The target is the recombination enhancement RecA-dependent nuclease, or possibly one domain of it: MRKDEKEHIEKVVSLGCIVCSGWGIQDSPAEAHHIGNGTMGKKASNFEVIPLCPAHHRLGGYGVAVHAGRKAFESAYGTERELLEIVLEKINE

The starting binder is a nanobody: QLQLVESGGGLVQAGGSMRLSCAASRNIFSYAVGWHRQAPGKQRELVAKIFLKMEAYADSVKGRFTISRDNTKNTVYLQMNSLKVEDTAVYYCAARIYFGGETYWGQGTQVTVSS

The two are predicted to dock like this:
């Protein structure tokens, strides 16, 4: 992984979980979730990541965690692409 | 930085409807936007907020008020139905970027519900 990709991911993760923040919950520790990695997914760009807490990333159930069902997650919170746009806007302020 | 202008307030009879608009000076896609209200002698309270697909409402307005957003016009709306005298207040639009950023406030629009 290149230095600029690592720095970008660290910046994104430092924002905290975007779903929790949308509900007004601050300082929810986040992991990097690579978007665009669907059923045919391969390498996702290290610049196309969104910050999700473990519950919203992997450990929550259907309709909570993106890994438990992307369509349900997106119906509840917004599409991966919409969430990415918000992250990139913040990072590039 | 971000300027918010409310409009659509005025006088309305109880049981009536009114739509408030909050026009933003720039794109608000990445903001949580909400409506707050302050009645005379009371503290300002959250009425409704919207962030992407996430909507929340105060219990006192659930089923009567609907928040919505038009990103092409940088505008957030509050549709108020079945209005009650207790809904009388100055309504303020507020926007806040996520992660504890600064909150931007409009100047407010008066809503008066008469019996």
């Amino acid at each position: 992984m290149r230095k600029d990709e690592k720095e970008h991911i660290e910046k994104v993760v430092s924002l905290g979980c975007i779903v929790c923040s949308g509900w007004g919950i601050q300082d929810s520790p986040a992991e990097a979730h690579h978007i665009g990695n669907g059923t045919m997914g391969k390498k996702a760009s290290n610049f196309e990541v969104i910050p999700l807490c473990p519950a919203h990333h992997r450990l929550g159930g259907y309709g909570v965690a993106v890994h438990a069902g992307r369509k349900a997650f997106e119906s509840a919170y917004g599409t991966e692409r919409e969430l990415l746009e918000i992250v990139l806007e913040k990072i590039n302020e | 930085q971000l300027q918010l202008v409310e409009s659509g307030g005025g006088l309305v009879q109880a049981g009536g409807s009114m739509r408030l608009s909050c026009a933003a000076s720039r794109n608000i896609f990445s903001y949580a936007v909400g409506w707050h209200r302050q009645a005379p002698g009371k503290q300002r309270e959250l009425v409704a907020k919207i962030f992407l697909k996430m909507e929340a409402y105060a219990d006192s307005v659930k089923g009567r008020f609907t928040i919505s957003r038009d990103n092409t016009k940088n505008t957030v709306y509050l549709q108020m139905n079945s209005l009650k005298v207790e809904d009388t207040a100055v309504y303020y639009c507020a926007a806040r970027i996520y992660f504890g950023g600064e909150t931007y406030w409009g100047q407010g629009t008066q809503v008066t519900v008469s019996s």

The site is mostly helical. One side runs from target L15 to W23, and the other from target Y77 to K90, where greasy L83 and I86 sit among acidic E82, E85 and E89. The nanobody's CDR1 meets this acidic stretch, while CDR2 and CDR3 each reach both sides. Residues are numbered sequentially along each chain, not by an antibody scheme.

All the complexes here are models, and every outcome is predicted from them rather than measured. Each mutant is compared with the parent, meaning the best design so far.

L52W is expected to be a weaker binder. In CDR2, L52 nestles against target G78, E82, L83 and I86. With tryptophan there, the nanobody cannot be placed reliably, so the big ring may not fit.

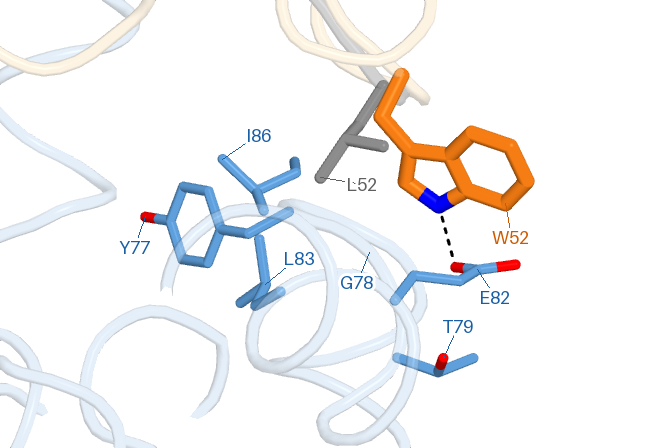
L52W near target G78, E82, L83 and I86, with the old side chain gray, the new one orange and target residues blue. The close-ups each come from a single predicted structure, whose polar contacts are dashed; a bond that most other predictions lack is treated as absent in the text.

L52Y is a predicted loss. Again no dependable binding geometry emerges. The two results suggest that this spot suits a compact aliphatic side chain better than a large aromatic one.

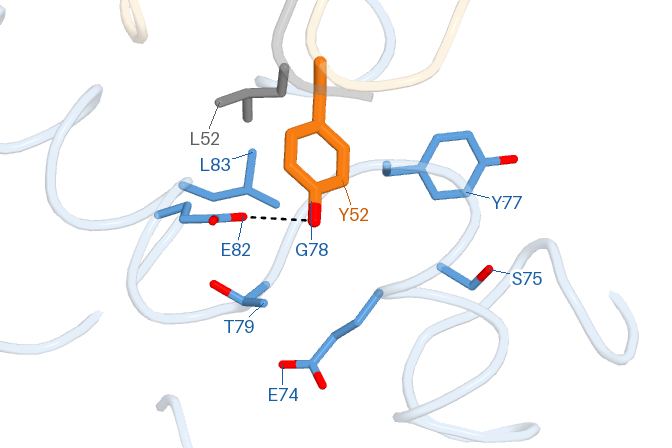
L52Y beside target Y77, G78, E82 and L83.

With G100E, the modelled interface improves greatly, and this mutant becomes the parent. The CDR3 glycine only grazes target Q26, and the glutamate only grazes target K90, so direct contact explains little. Elsewhere, binder R26 gains a salt bridge to target E89, and binder K49 and F51 engage target W23, although binder F99 loses its backbone hydrogen bond to target S21. Replacing a flexible glycine may help by settling the loop.

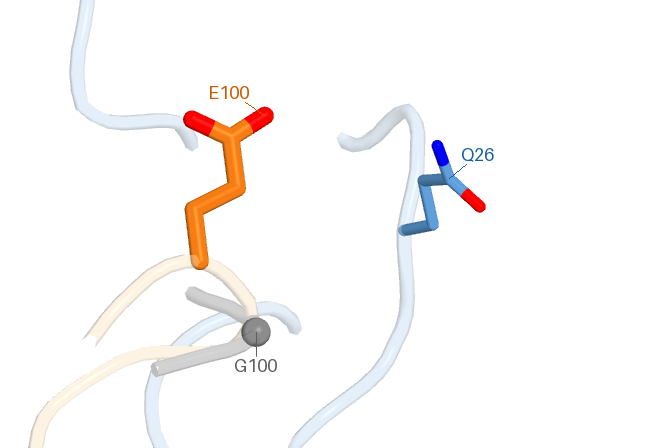
G100E with target Q26.

K53Q is far inferior by the score. This CDR2 lysine lies against target Y77 and hydrogen-bonds to the backbone of target E74. Shorter, neutral glutamine may be unable to do the same, but the mutant's structure is too uncertain to tell.

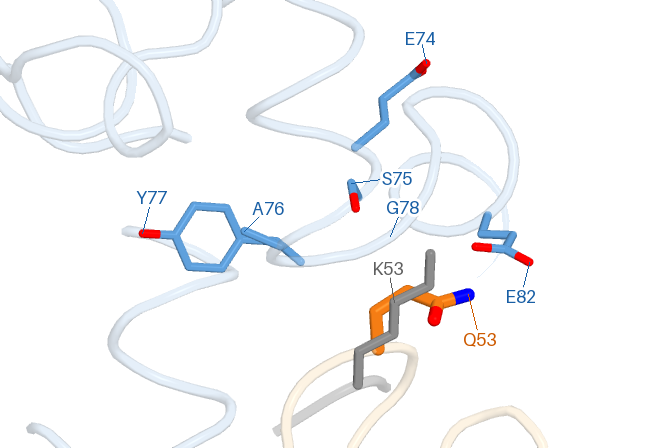
K53Q near target E74, S75, Y77 and G78.

Y98W brings a predicted loss. In CDR3, Y98 touches target L15, I18, S21 and K90 and hydrogen-bonds to the target backbone at G16 and I18. Tryptophan keeps the packing and adds target I86, but the hydrogen bonds vanish and binder I97 leaves target E89 and K90. The extra bulk apparently does not repay those losses.

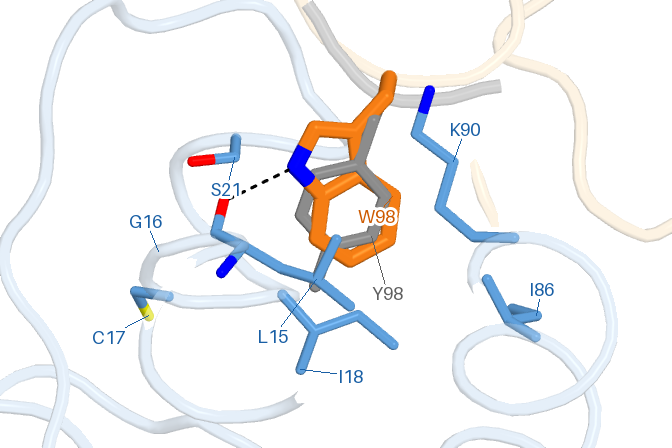
Y98W among target L15, G16, I18, S21, I86 and K90.

Under F51L, the modelled interface deteriorates. The CDR2 phenylalanine spans the site, touching target G22, W23 and I86, whereas leucine holds no lasting contact and is probably too short. The nanobody shifts, and its R26 loses the salt bridge to target E89.

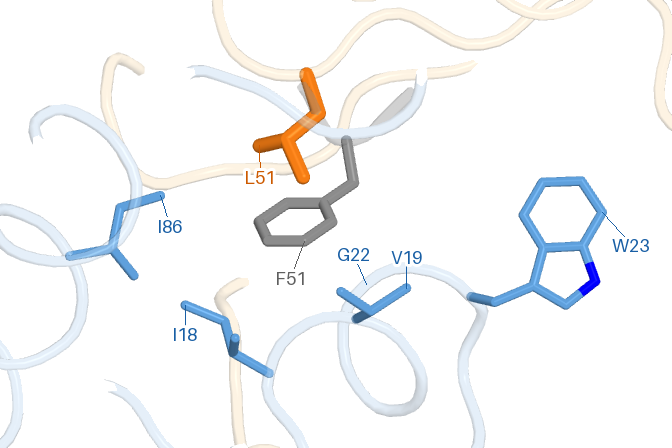
F51L facing target G22, W23 and I86.

S30R is inferior by the score. In CDR1, S30 rests on target I86 and hydrogen-bonds to target E89. Arginine forms salt bridges with target E85 and E89, but binder R26 loses its own bridge to E89 and binder F51 leaves target W23. The new charge pairs may simply come at the expense of existing contacts.

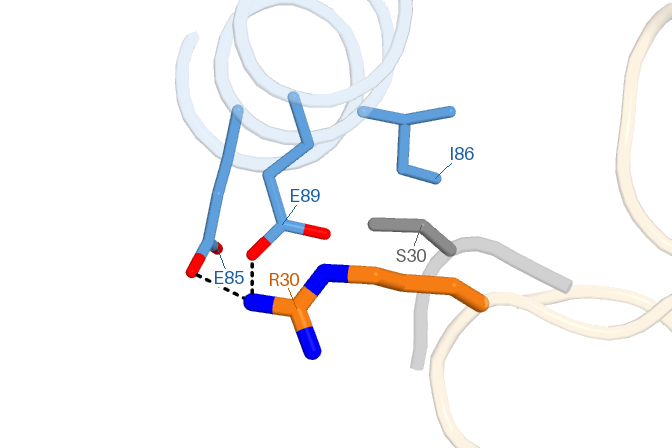
S30R beside target E85, I86 and E89.

S30N is expected to bind more weakly. Asparagine keeps serine's contacts, yet the nanobody moves, breaking the link from its R26 to target E89 and from its K53 to target E74. Both substitutions hint that serine's small size matters here.

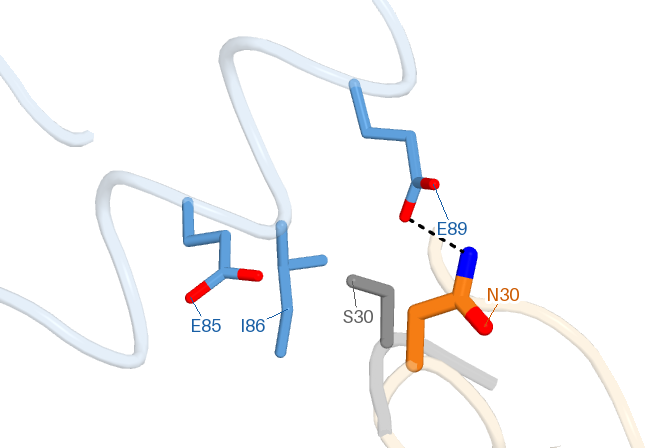
S30N with target E85, I86 and E89.

K49W produces a large predicted loss. The CDR2 lysine lies against target W23 and hydrogen-bonds to its backbone, while tryptophan merely brushes target G22. Binder K53 also loses its bond to target E74. A rigid ring seems a poor stand-in for a long, flexible donor.

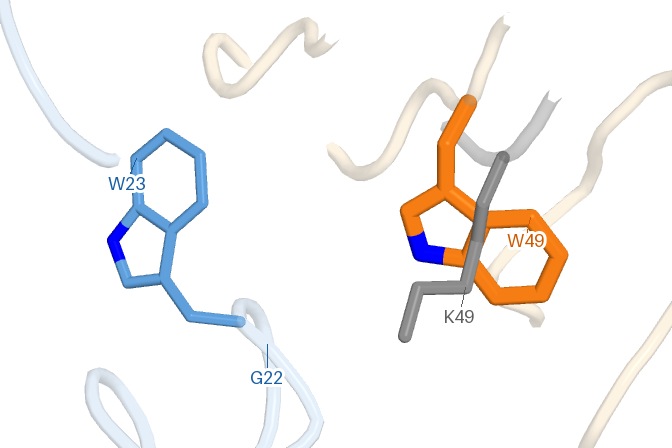
K49W next to target G22 and W23.

F51M leaves the prediction about level, so the parent stays. Methionine keeps target G22 but gives up W23 and I86, and the nanobody shifts, bringing its L52 onto target G78 and E82. Unlike leucine, methionine still reaches the target, which may be why it is tolerated.

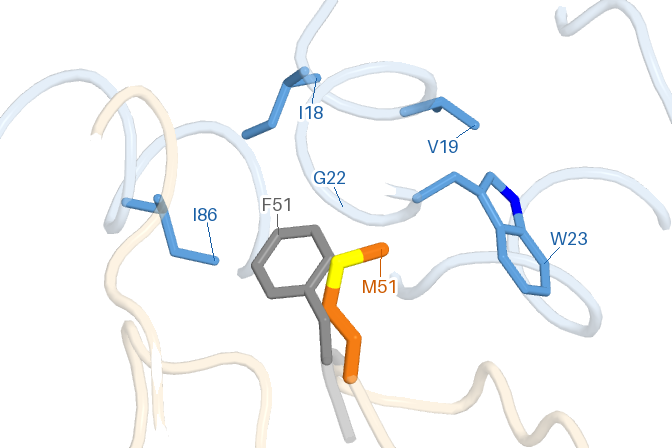
F51M facing target G22, W23 and I86.

With Y98H, the modelled interface deteriorates sharply. Histidine retains the hydrogen bond to target I18 but not to G16, and trades packing on target L15 and K90 for G22 and I86. Binder R26 and I97 both let go of target E89. As with tryptophan, a different ring appears to upset the network around this parent's tyrosine.

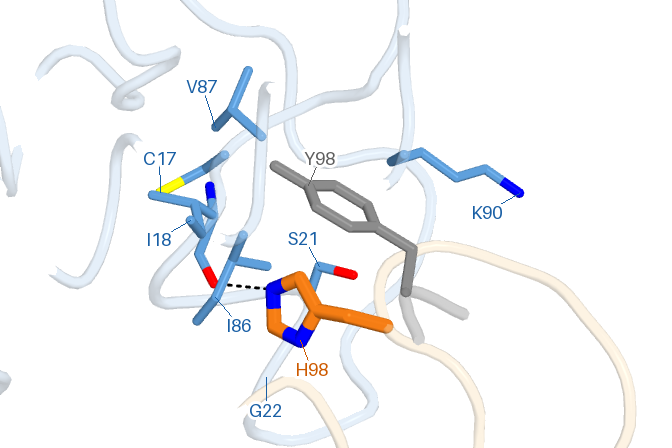
Y98H among target I18, S21, G22, I86 and K90.

I97R is a large predicted gain and joins G100E in the parent. The CDR3 isoleucine leans on target E89 and K90 without answering their charges. Arginine forms salt bridges with target E89 and E93, which plausibly outweigh its closeness to positive K90. The nanobody shifts as well, and its R26 gives up target E89.

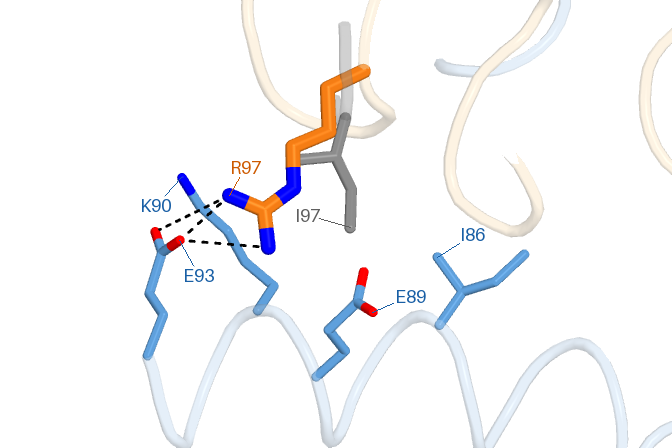
I97R beside target E89, K90 and E93.

R97Q is expected to be a much weaker binder. Glutamine only skims target E89 and E93, so the salt bridges are gone, and binder F99 slips off target P51 and V87. Polarity without firm contact seems insufficient here.

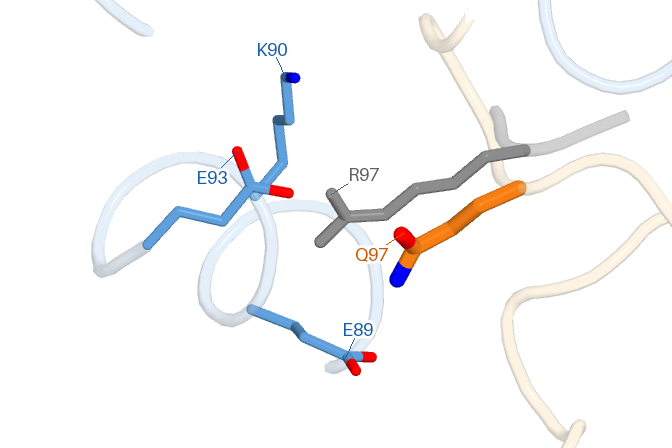
R97Q near target E89, K90 and E93.

Y98A is superior by the score and is carried forward. In the current parent, Y98 touches target I18, S21, G22 and I86 but no longer makes its earlier hydrogen bonds. Alanine hardly meets the target, yet CDR2 gains: binder K49 reaches target W23, binder F51 reaches target I86, and binder K53 forms a backbone-to-backbone hydrogen bond with target Y77. Removing a ring that has lost its polar role may let the neighboring loop sit closer.

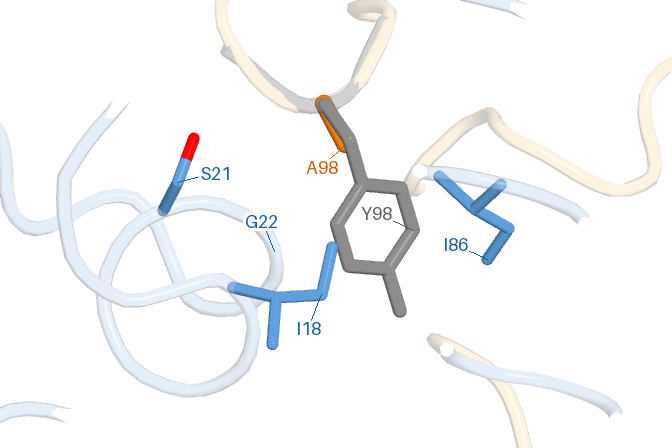
Y98A with target I18, S21, G22 and I86.

F51W makes no appreciable difference to the prediction and is not kept. Tryptophan retains phenylalanine's partners and adds target I18, V19 and L83. Meanwhile, binder M54 loses target V19 and binder F99 loses target P51, perhaps cancelling the benefit.

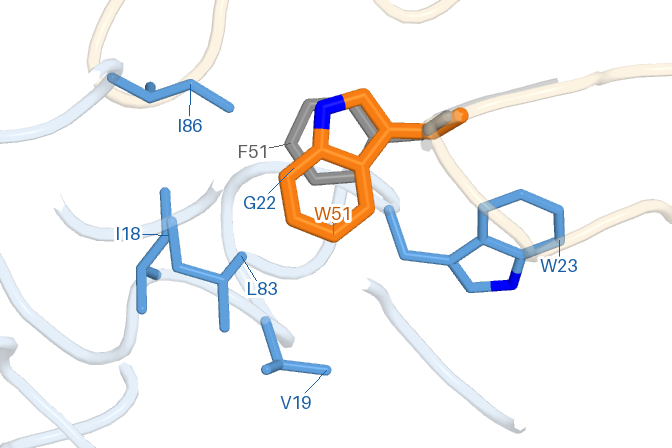
F51W among target I18, V19, G22, W23, L83 and I86.

R97F is roughly equal by the score, and arginine stays. Phenylalanine replaces the salt bridges with packing against target E89 and K90, so a broad ring may serve as well as a charge. Isoleucine touches the same residues in an earlier parent, though, so contacts alone do not explain this result.

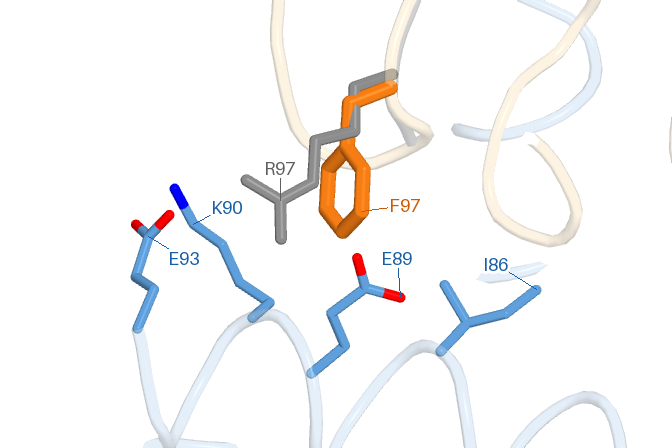
R97F beside target E89, K90 and E93.

With F99I, predicted binding is essentially unchanged, and the parent is retained. Isoleucine keeps target L15, I18, V87 and K90, drops S21 and P51, and adds I86. The backbone hydrogen bond to target S21 passes to binder A98. This largely hydrophobic patch seems to accept either side chain from CDR3.

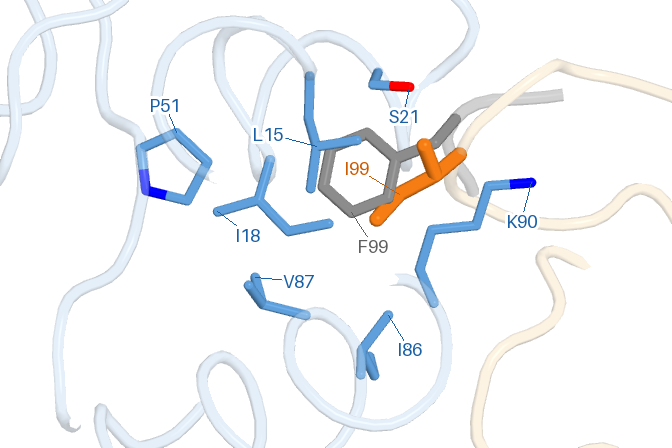
F99I among target L15, I18, S21, P51, I86, V87 and K90.

The best design overall is I97R+Y98A+G100E, which has a confidently modelled interface and is expected to bind far more strongly than the start: QLQLVESGGGLVQAGGSMRLSCAASRNIFSYAVGWHRQAPGKQRELVAKIFLKMEAYADSVKGRFTISRDNTKNTVYLQMNSLKVEDTAVYYCAARRAFEGETYWGQGTQVTVSS

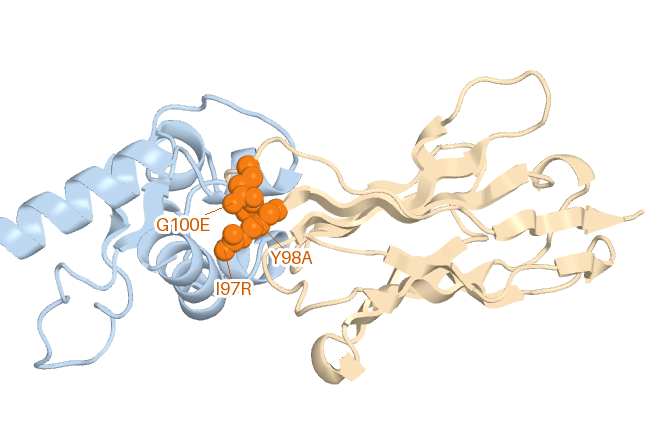
The whole final complex, with the target pale blue, the binder pale orange and the side chains of I97R+Y98A+G100E as orange spheres.

The predictions favor a binder that covers the target's hydrophobic surface around I18, W23 and I86 and engages its charged edge. In CDR3, that means arginine at 97 pairing with target E89 and E93, with phenylalanine a comparable option and glutamine one to avoid. Glutamate is favored over glycine at 100, and in the final model it forms a salt bridge with target K90 despite lying near E93. Position 99 takes a hydrophobic side chain, either phenylalanine or isoleucine. The preference at 98 appears to depend on context: tyrosine beats the other rings tried while it makes hydrogen bonds, but alanine beats tyrosine once R97 is present.

In CDR2, the models favor enough reach at 51, from phenylalanine, methionine or tryptophan, along with leucine at 52 and lysines at 49 and 53. In CDR1, they favor a small hydrogen-bonding serine at 30. They disfavor large rings at 49 and 52, leucine at 51, glutamine at 53 and bigger side chains at 30, even one that adds salt bridges.